Side-chain preferences of an antibody Fv against a DUF3846 protein

The target was a DUF3846 domain-containing protein from Oscillospiraceae. Its site spanned helices, strands and loops, mixing hydrophobic patches with acidic side chains.

Target sequence: MKILVIEPEKAPYEKEIGDDIHDMQAIVGGCIEPIYFEPKETAIAWCNDEFLLNGSQPNRIVGNVLVHGTFFVSGNYMNEYGEWDSCSLTDDQIKKYSEMFETPIIVLEQMQATEIEVENTPDEEMADGPADKPEPEIAM

Starting Fv: VH: QVQLVQSGAEVKKPGASVKVSCKASGYSFTDHFMNWVRQAPGQGLEWMGEILPLVGHTYYDEKFQGRVTMTRDTSISTAYMELSRLRSDDTAVYYCARPSQRAPTGLAYWGQGTTVTVSS VL: DIQMTQSPSFLSASVGDRVTITCRASQSIHNMLAWYQQKPEKAPKRLIYKASTLTSGVPSRFSGSGSGTEFTLTISSLQPEDFATYYCQQYVLLPLTFGQGTKLEIK

Predicted starting complex, target first:
Amino acid sequence: MKILVIEPEKAPYEKEIGDDIHDMQAIVGGCIEPIYFEPKETAIAWCNDEFLLNGSQPNRIVGNVLVHGTFFVSGNYMNEYGEWDSCSLTDDQIKKYSEMFETPIIVLEQMQATEIEVENTPDEEMADGPADKPEPEIAM
Amino acid sequence: QVQLVQSGAEVKKPGASVKVSCKASGYSFTDHFMNWVRQAPGQGLEWMGEILPLVGHTYYDEKFQGRVTMTRDTSISTAYMELSRLRSDDTAVYYCARPSQRAPTGLAYWGQGTTVTVSS
Amino acid sequence: DIQMTQSPSFLSASVGDRVTITCRASQSIHNMLAWYQQKPEKAPKRLIYKASTLTSGVPSRFSGSGSGTEFTLTISSLQPEDFATYYCQQYVLLPLTFGQGTKLEIK
């Protein structure tokens, strides 16, 4: 099934995996836990159930959760037996979630820190130089 | 021990603004969403919104969009909720609250509440 | 938005009674439901999370059950200190939403 993988400090990328739980666990590096961020539940985010305990770094905001470590998004549907089951993401979903999760939290954090440093720069320093300020860089 | 200590009671006139503070201790302030909940006299609990102190990311309930601003100062582990263009039905107790450290589990820790009275 | 509806809004009971309060969600919230107890002039206290898990230090006479859209809070033998207002709350989707509350009064 086609999924979207979101690693810390990296842009989202597509991956083809089997629908076995071991394939899903391999992506997050442990037992999986769902995050129901999509109101109609047509997609589910899957994270490591111990991501606050295993030393993983902050990754992305997903719904009302700051997820740490690698997570992925799969499609989700109610099967003919009335059970929820995983499926491939559609091309529209890949585009939507790639945009939603484009920016790692570490990049946003660095942008905040850079803005604070620039605001605290003495006026004398800014008065002598060009007004051009560099864009914050992604931490890598 | 997780502790949330809020600023003192406020009395305001209609049209004014109020800013309530919530000082956190006993945990990593930046890694947990801080939630704001209010309760008008004799009424139920009303969720207002949340902020992630790490980056200042916010989400506001639609009812308060355009009137509420949630901020933080990470250097003193303090979250703020400001409500503008106050009216008499904004008279309430305002709480800060956060979930437990593991996955979302509801609001495990609550501040003592800040009474805001809006009267003409 | 997910609407949370509690029933009843008011309940009169005697010490020793078994009390049941219900909470209904407008759509599935799985087990992502918390119950709170609030006494006058106090902050709410979380009693239960994940529909049925007791918060540490909460007496065993409190229990929660349900999943999906229908949930119950049960107090098996009411004590004097249990007269309070009770709220359910979903925490699966933003905005987070509370039930309107159930005030439990002494008869």
């Amino acid at each position: 099934m086609k999924i979207l993988v979101i690693e810390p400090e990296k842009a989202p990328y597509e991956k083809e995996i089997g629908d076995d739980i071991h394939d899903m666990q391999a992506i997050v590096g442990g037992c999986i836990e769902p995050i129901y961020f999509e109101p109609k539940e047509t997609a589910i985010a899957w994270c490591n159930d111990e991501f606050l305990l295993n030393g993983s770094q902050p990754n992305r905001i997903v719904g009302n959760v700051l997820v740490h470590g690698t997570f992925f998004v799969s499609g989700n549907y109610m099967n003919e037996y009335g059970e929820w089951d995983s499926c491939s993401l559609t091309d529209d979903q890949i585009k939507k979630y790639s945009e939603m999760f484009e920016t790692p939290i570490i990049v946003l954090e660095q942008m905040q820190a850079t803005e604070i440093e620039v605001e605290n720069t003495p006026d004398e320093e800014m008065a002598d130089g060009p007004a051009d300020k560099p864009e914050p860089e992604i931490a890598m | 021990q997780v502790q949330l200590v809020q600023s003192g009671a406020e009395v305001k006139k209609p049209g004014a603004s109020v800013k309530v503070s919530c000082k956190a201790s006993g945990y990593s302030f930046t890694d947990h969403f801080m939630n704001w909940v209010r309760q008008a006299p004799g009424q139920g609990l009303e969720w207002m919104g949340e902020i992630l102190p790490l980056v200042g990311h916010t989400y506001y309930d639609e009812k308060f969009q355009g009137r509420v601003t949630m901020t933080r100062d990470t250097s003193i582990s303090t979250a703020y909720m400001e409500l503008s263009r106050l009216r008499s039905d904004d008279t309430a107790v305002y709480y800060c609250a956060r979930p437990s450290q593991r996955a979302p589990t509801g609001l495990a820790y609550w501040g003592q509440g800040t009474t805001v009275t809006v009267s003409s | 938005d997910i609407q949370m509806t509690q029933s009843p809004s008011f309940l009169s009971a005697s010490v020793g009674d078994r009390v049941t309060i219900t909470c209904r969600a407008s759509q599935s919230i799985h087990n992502m439901l918390a119950w709170y107890q609030q006494k006058p002039e106090k902050a709410p206290k979380r009693l239960i999370y994940k529909a049925s898990t007791l918060t540490s230090g909460v007496p065993s006479r409190f229990s929660g059950s349900g999943s999906g859209t229908e949930f119950t809070l049960t107090i098996s033998s009411l004590q004097p200190e249990d007269f309070a207002t009770y709220y359910c709350q979903q925490y699966v989707l933003l905005p987070l939403t509370f039930g309107q509350g159930t005030k439990l009064e002494i008869k």

All structures and binding changes were computed, and none was confirmed experimentally. Numbering is sequential along each chain; HC and LC mark the binder's heavy and light chains, and unprefixed residues belong to the target.

The first mutant, HC Gln101Leu, was predicted to bind as tightly as the starting design, which remained the incumbent. Polar or hydrophobic, this CDR-H3 side chain only grazed Leu52.

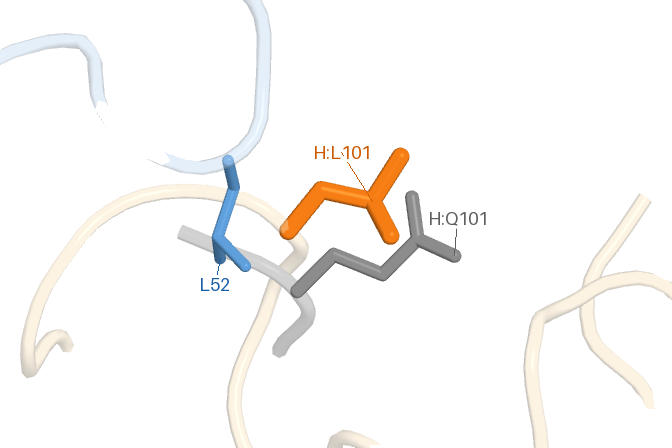
HC Gln101Leu beside Leu52, with the old side chain gray, the new orange and target residues blue. Only one of the repeated predictions is pictured each time, with dashes for its possible hydrogen bonds; the text goes by what most predictions agree on, which may be fewer bonds.

Carrying HC Leu54Phe in CDR-H2, the binder was expected to attach with about equal firmness. The ring kept leucine's contacts with Pro58 and Glu109 and added Ile105, without evident benefit, so leucine stayed.

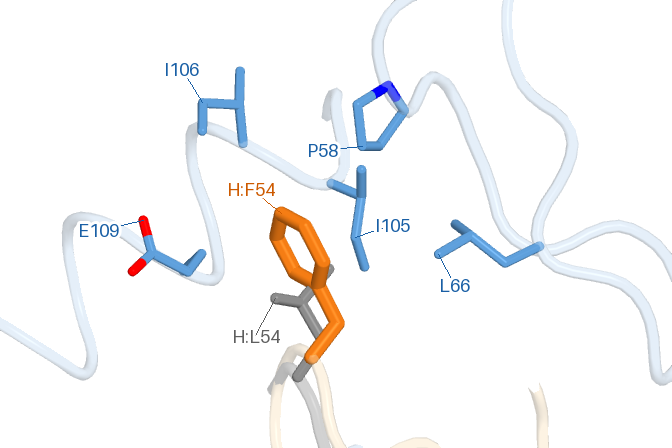
HC Leu54Phe near Pro58, Ile105 and Glu109.

Together, HC Leu54Ser, Val55Gln and Gln101Met greatly hindered predicted binding. Serine hydrogen-bonded to Glu109 but left Pro58, glutamine lost valine's backbone hydrogen bond to Gln112, and methionine met Leu52 in a shifted pose. Polar groups may have suited the largely hydrophobic patch beneath CDR-H2 poorly.

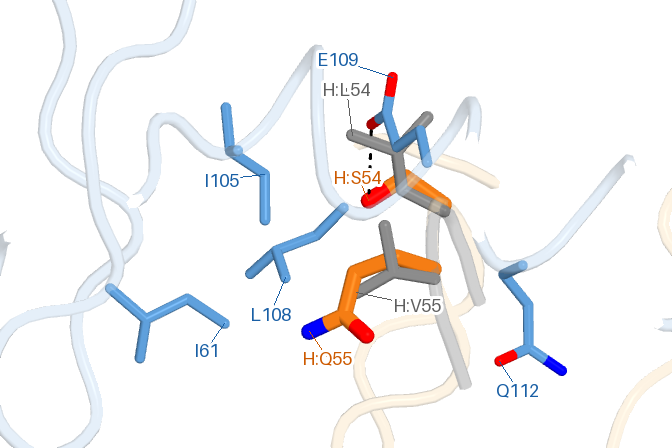
HC Val55Gln and Leu54Ser near Ile105, Glu109 and Gln112.

The HC Leu52Ile, Leu54Phe and Val55Thr mutant was computed to bind worse than the incumbent. Phenylalanine packed broadly, but isoleucine lost Leu66, threonine lost Glu109 and Gln112, and HC His57 left Ile61. Since phenylalanine alone had been neutral, the other replacements or their combination were probably responsible.

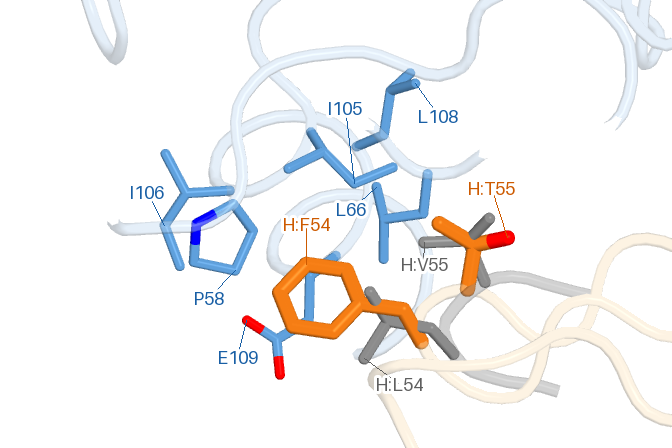
HC Leu54Phe and Val55Thr near Leu66, Ile105 and Glu109.

With HC Pro104Asn in CDR-H3, the result was a tighter predicted binder, which became the incumbent. Proline had rested on Val65, whereas asparagine hydrogen-bonded to Glu33 and the Pro34 backbone, plausibly supplying donors that proline lacked. As the pose shifted, HC Gln101 reached Leu53 and HC Ala103 reached Phe51.

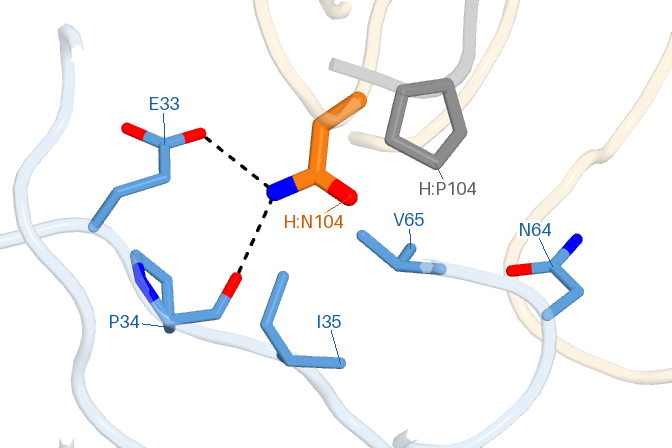
HC Pro104Asn near Glu33, Pro34 and Val65.

Bearing HC Ser100Gly and Ala103Val, the binder was modelled as attaching more firmly, and both replacements were kept. Glycine gave up a marginal contact with Leu52, while valine extended alanine's packing on Phe51 to Glu33, Ile35 and Val65. HC Asp31 also met Leu52, and HC Arg102 met Glu50. Fuller packing or a more accommodating loop could have contributed.

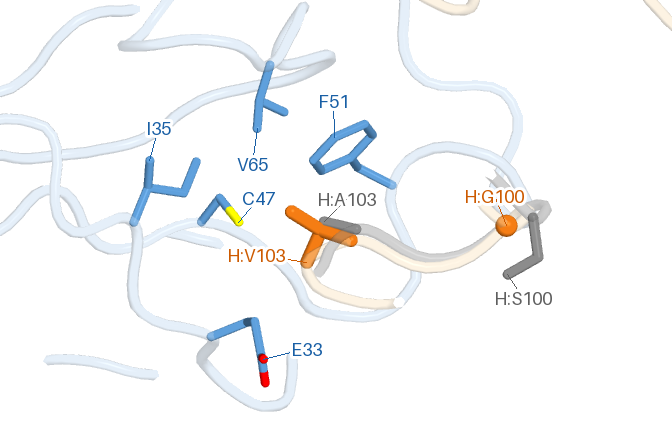
HC Ala103Val and Ser100Gly near Glu33, Ile35 and Phe51.

For this binder, HC His32Leu, His57Lys and Gln101Leu helped predicted binding, giving a new incumbent. In CDR-H1, leucine settled against Leu52, a hydrophobic partner that histidine had only brushed. The other replacements preserved contacts with Ile61 and Leu53, respectively. The pose moved, sacrificing some packing but forming hydrogen bonds from HC Glu50 to Asn64 and from HC Tyr59 to the Gly63 backbone. No single replacement could be credited.

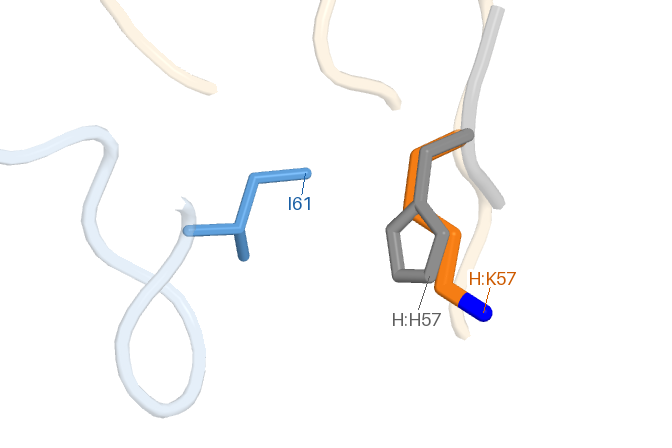
HC His57Lys beside Ile61.

When HC Phe33Leu was compared with the incumbent, its predicted binding was worse. The smaller CDR-H1 side chain retained Asn64 but lost Val65, and the hydrogen bonds to Asn64 and Gly63 disappeared. The ring apparently helped seat this stretch of the target.

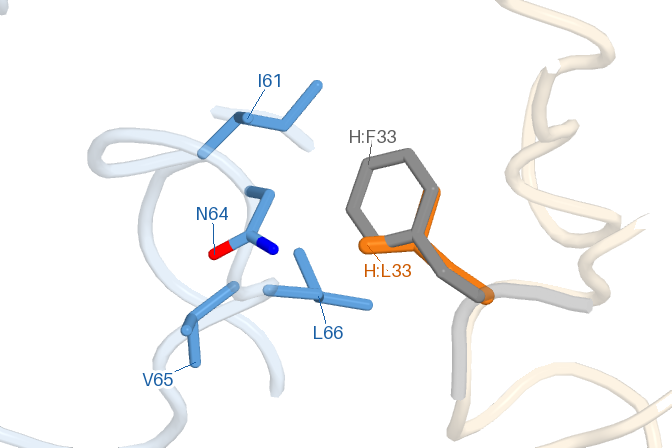
HC Phe33Leu near Asn64 and Val65.

Next came HC Leu54Arg with LC His30Ile, predicted to bind about as tightly as the incumbent and not retained. Arginine exchanged Ile105 for Pro58 and formed a salt bridge with Glu109. In CDR-L1, isoleucine kept Tyr36 but lost Trp84 and the hydrogen bond to Glu41. Gains and losses may have cancelled.

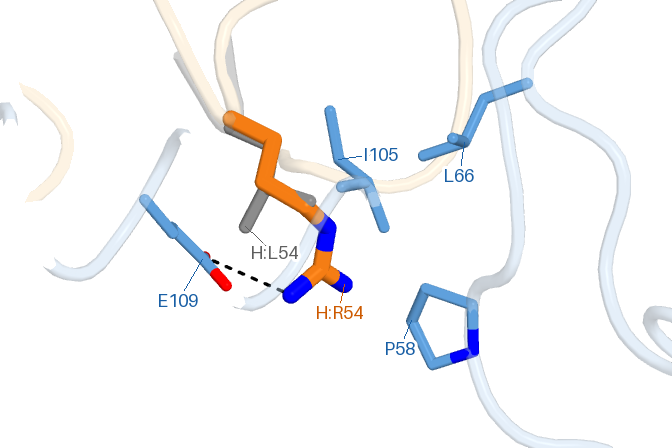
HC Leu54Arg near Pro58, Ile105 and Glu109.

With HC Phe33Lys, the binder was expected to attach far less firmly. Lysine hydrogen-bonded to the Asn64 backbone but lost Val65, while HC Glu50 parted from Asn64 and HC Lys57 from Ile61. Placing a charge where the ring had packed was probably costly.

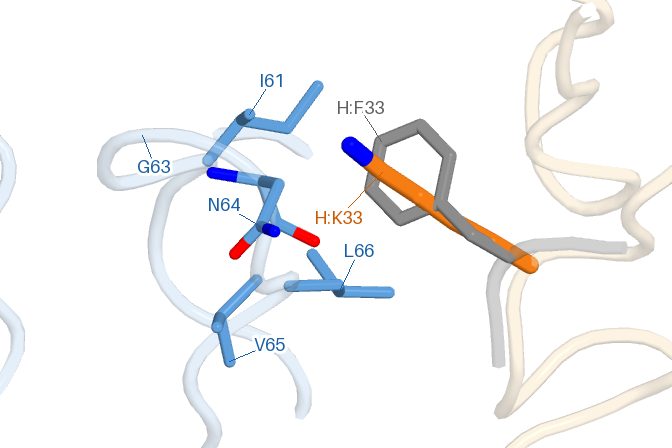
HC Phe33Lys near Ile61, Asn64 and Val65.

The pair LC His30Arg and Met32Leu was about neutral for computed binding, leaving the incumbent in place. Arginine kept Tyr36 and Trp84 and turned the Glu41 hydrogen bond into a salt bridge, while leucine, like methionine, lay against Tyr36. Both seemed to fill their predecessors' roles.

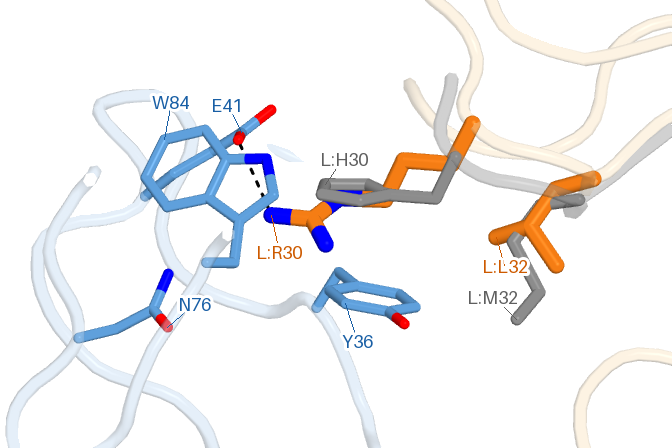
LC His30Arg and Met32Leu near Tyr36, Glu41 and Trp84.

Set against the incumbent, the HC Phe33Met and Val55Ala mutant was predicted to bind worse. Methionine missed Val65, as leucine and lysine had. Alanine, presumably too short, lost Glu109 and scarcely reached Ile105 or Gln112. Either replacement could have accounted for the decline.

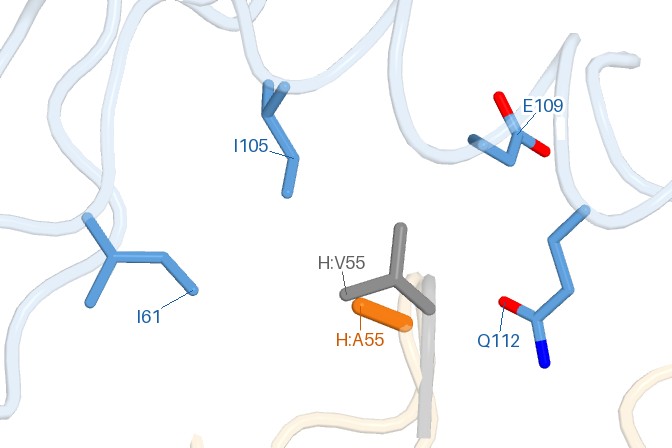
HC Val55Ala near Ile105, Glu109 and Gln112.

Combining HC Asp31Glu, Arg102Gly and Asn104Pro gave a looser predicted binder. Glutamate kept His68 but traded Leu52 for Leu66. Glycine forfeited arginine's packing on Leu53 and salt bridge with Glu50, and proline returned to Val65 without the hydrogen bonds to Glu33 and Pro34. The missing polar contacts offered a likely explanation.

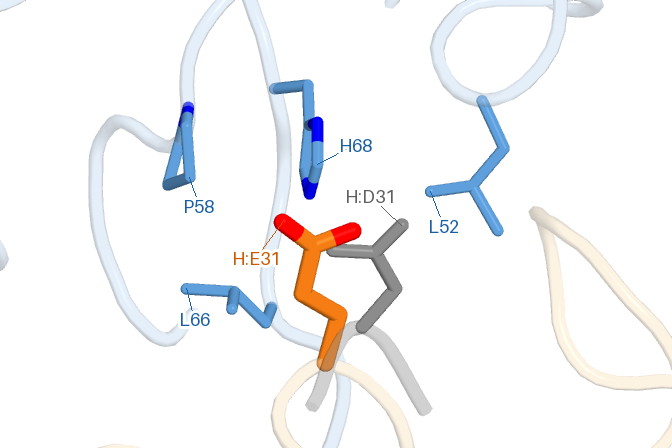
HC Asp31Glu near Leu52, Leu66 and His68.

Carrying HC Asp31Leu, the binder was modelled as holding about equally firmly, so aspartate stayed. Leucine kept His68 and lost Leu52, suggesting that the latter contact was dispensable at this CDR-H1 position.

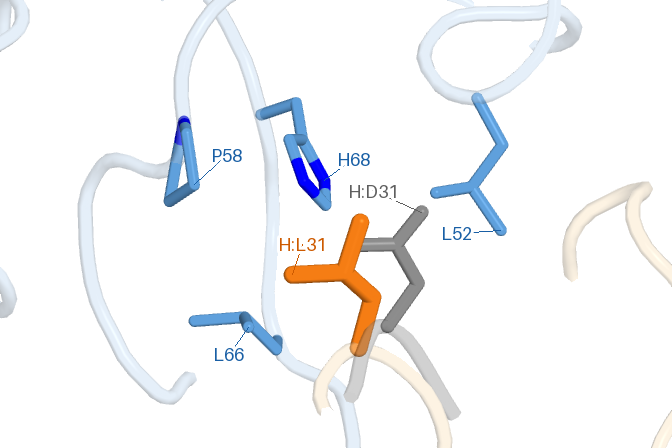
HC Asp31Leu near Leu52 and His68.

Jointly, HC Val103Tyr and LC Met32Ile hindered predicted binding. Isoleucine preserved the Tyr36 contact. Tyrosine left Cys47, gained Ile35 and Val65, and hydrogen-bonded to the Pro34 backbone, but HC Asn104 lost its bond to Glu33 as the pose shifted. The bulky ring may have displaced its neighbours, although its effect was not isolated.

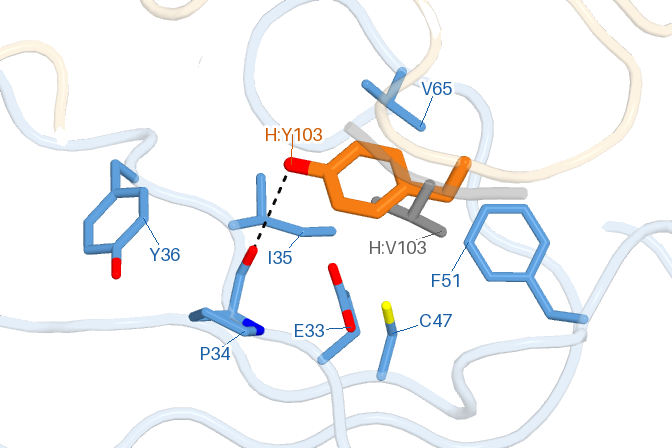
HC Val103Tyr near Glu33, Pro34 and Phe51.

The best design overall carried HC His32Leu, His57Lys, Ser100Gly, Gln101Leu, Ala103Val and Pro104Asn. It was predicted to bind far better than the start, with a confidently modelled interface.

Final Fv: VH: QVQLVQSGAEVKKPGASVKVSCKASGYSFTDLFMNWVRQAPGQGLEWMGEILPLVGKTYYDEKFQGRVTMTRDTSISTAYMELSRLRSDDTAVYYCARPGLRVNTGLAYWGQGTTVTVSS VL: DIQMTQSPSFLSASVGDRVTITCRASQSIHNMLAWYQQKPEKAPKRLIYKASTLTSGVPSRFSGSGSGTEFTLTISSLQPEDFATYYCQQYVLLPLTFGQGTKLEIK

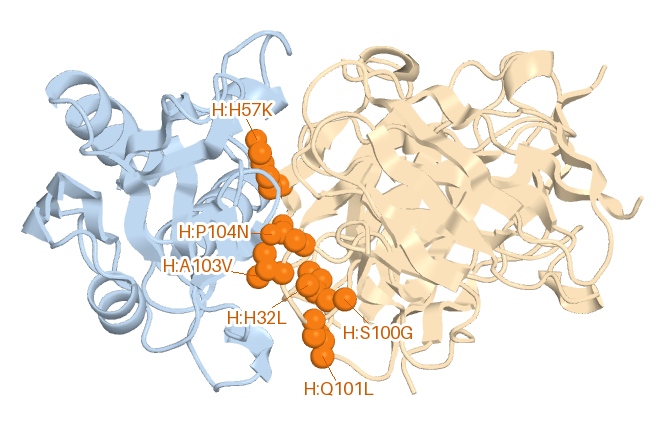
The final complex, with the target pale blue, the binder pale orange and side chains differing from the start as orange spheres.

The predictions favored hydrophobic packing bordered by polar partners for the target's acidic residues. The clearest preferences were phenylalanine at HC 33, against Asn64 and Val65, and asparagine at HC 104, bonding to Glu33 and Pro34. Combined replacements gave less direct support to leucines at HC 32 and 52, valines at HC 55 and 103, and arginine at HC 102 opposite Glu50. The light chain covered Tyr36, and LC 30, like HC 31 and 54, tolerated some variety. The predictions disfavored removing the HC 33 ring, especially for lysine, and proline at HC 104; more tentatively, they disfavored polar or undersized residues at HC 55 and a bulky ring at HC 103.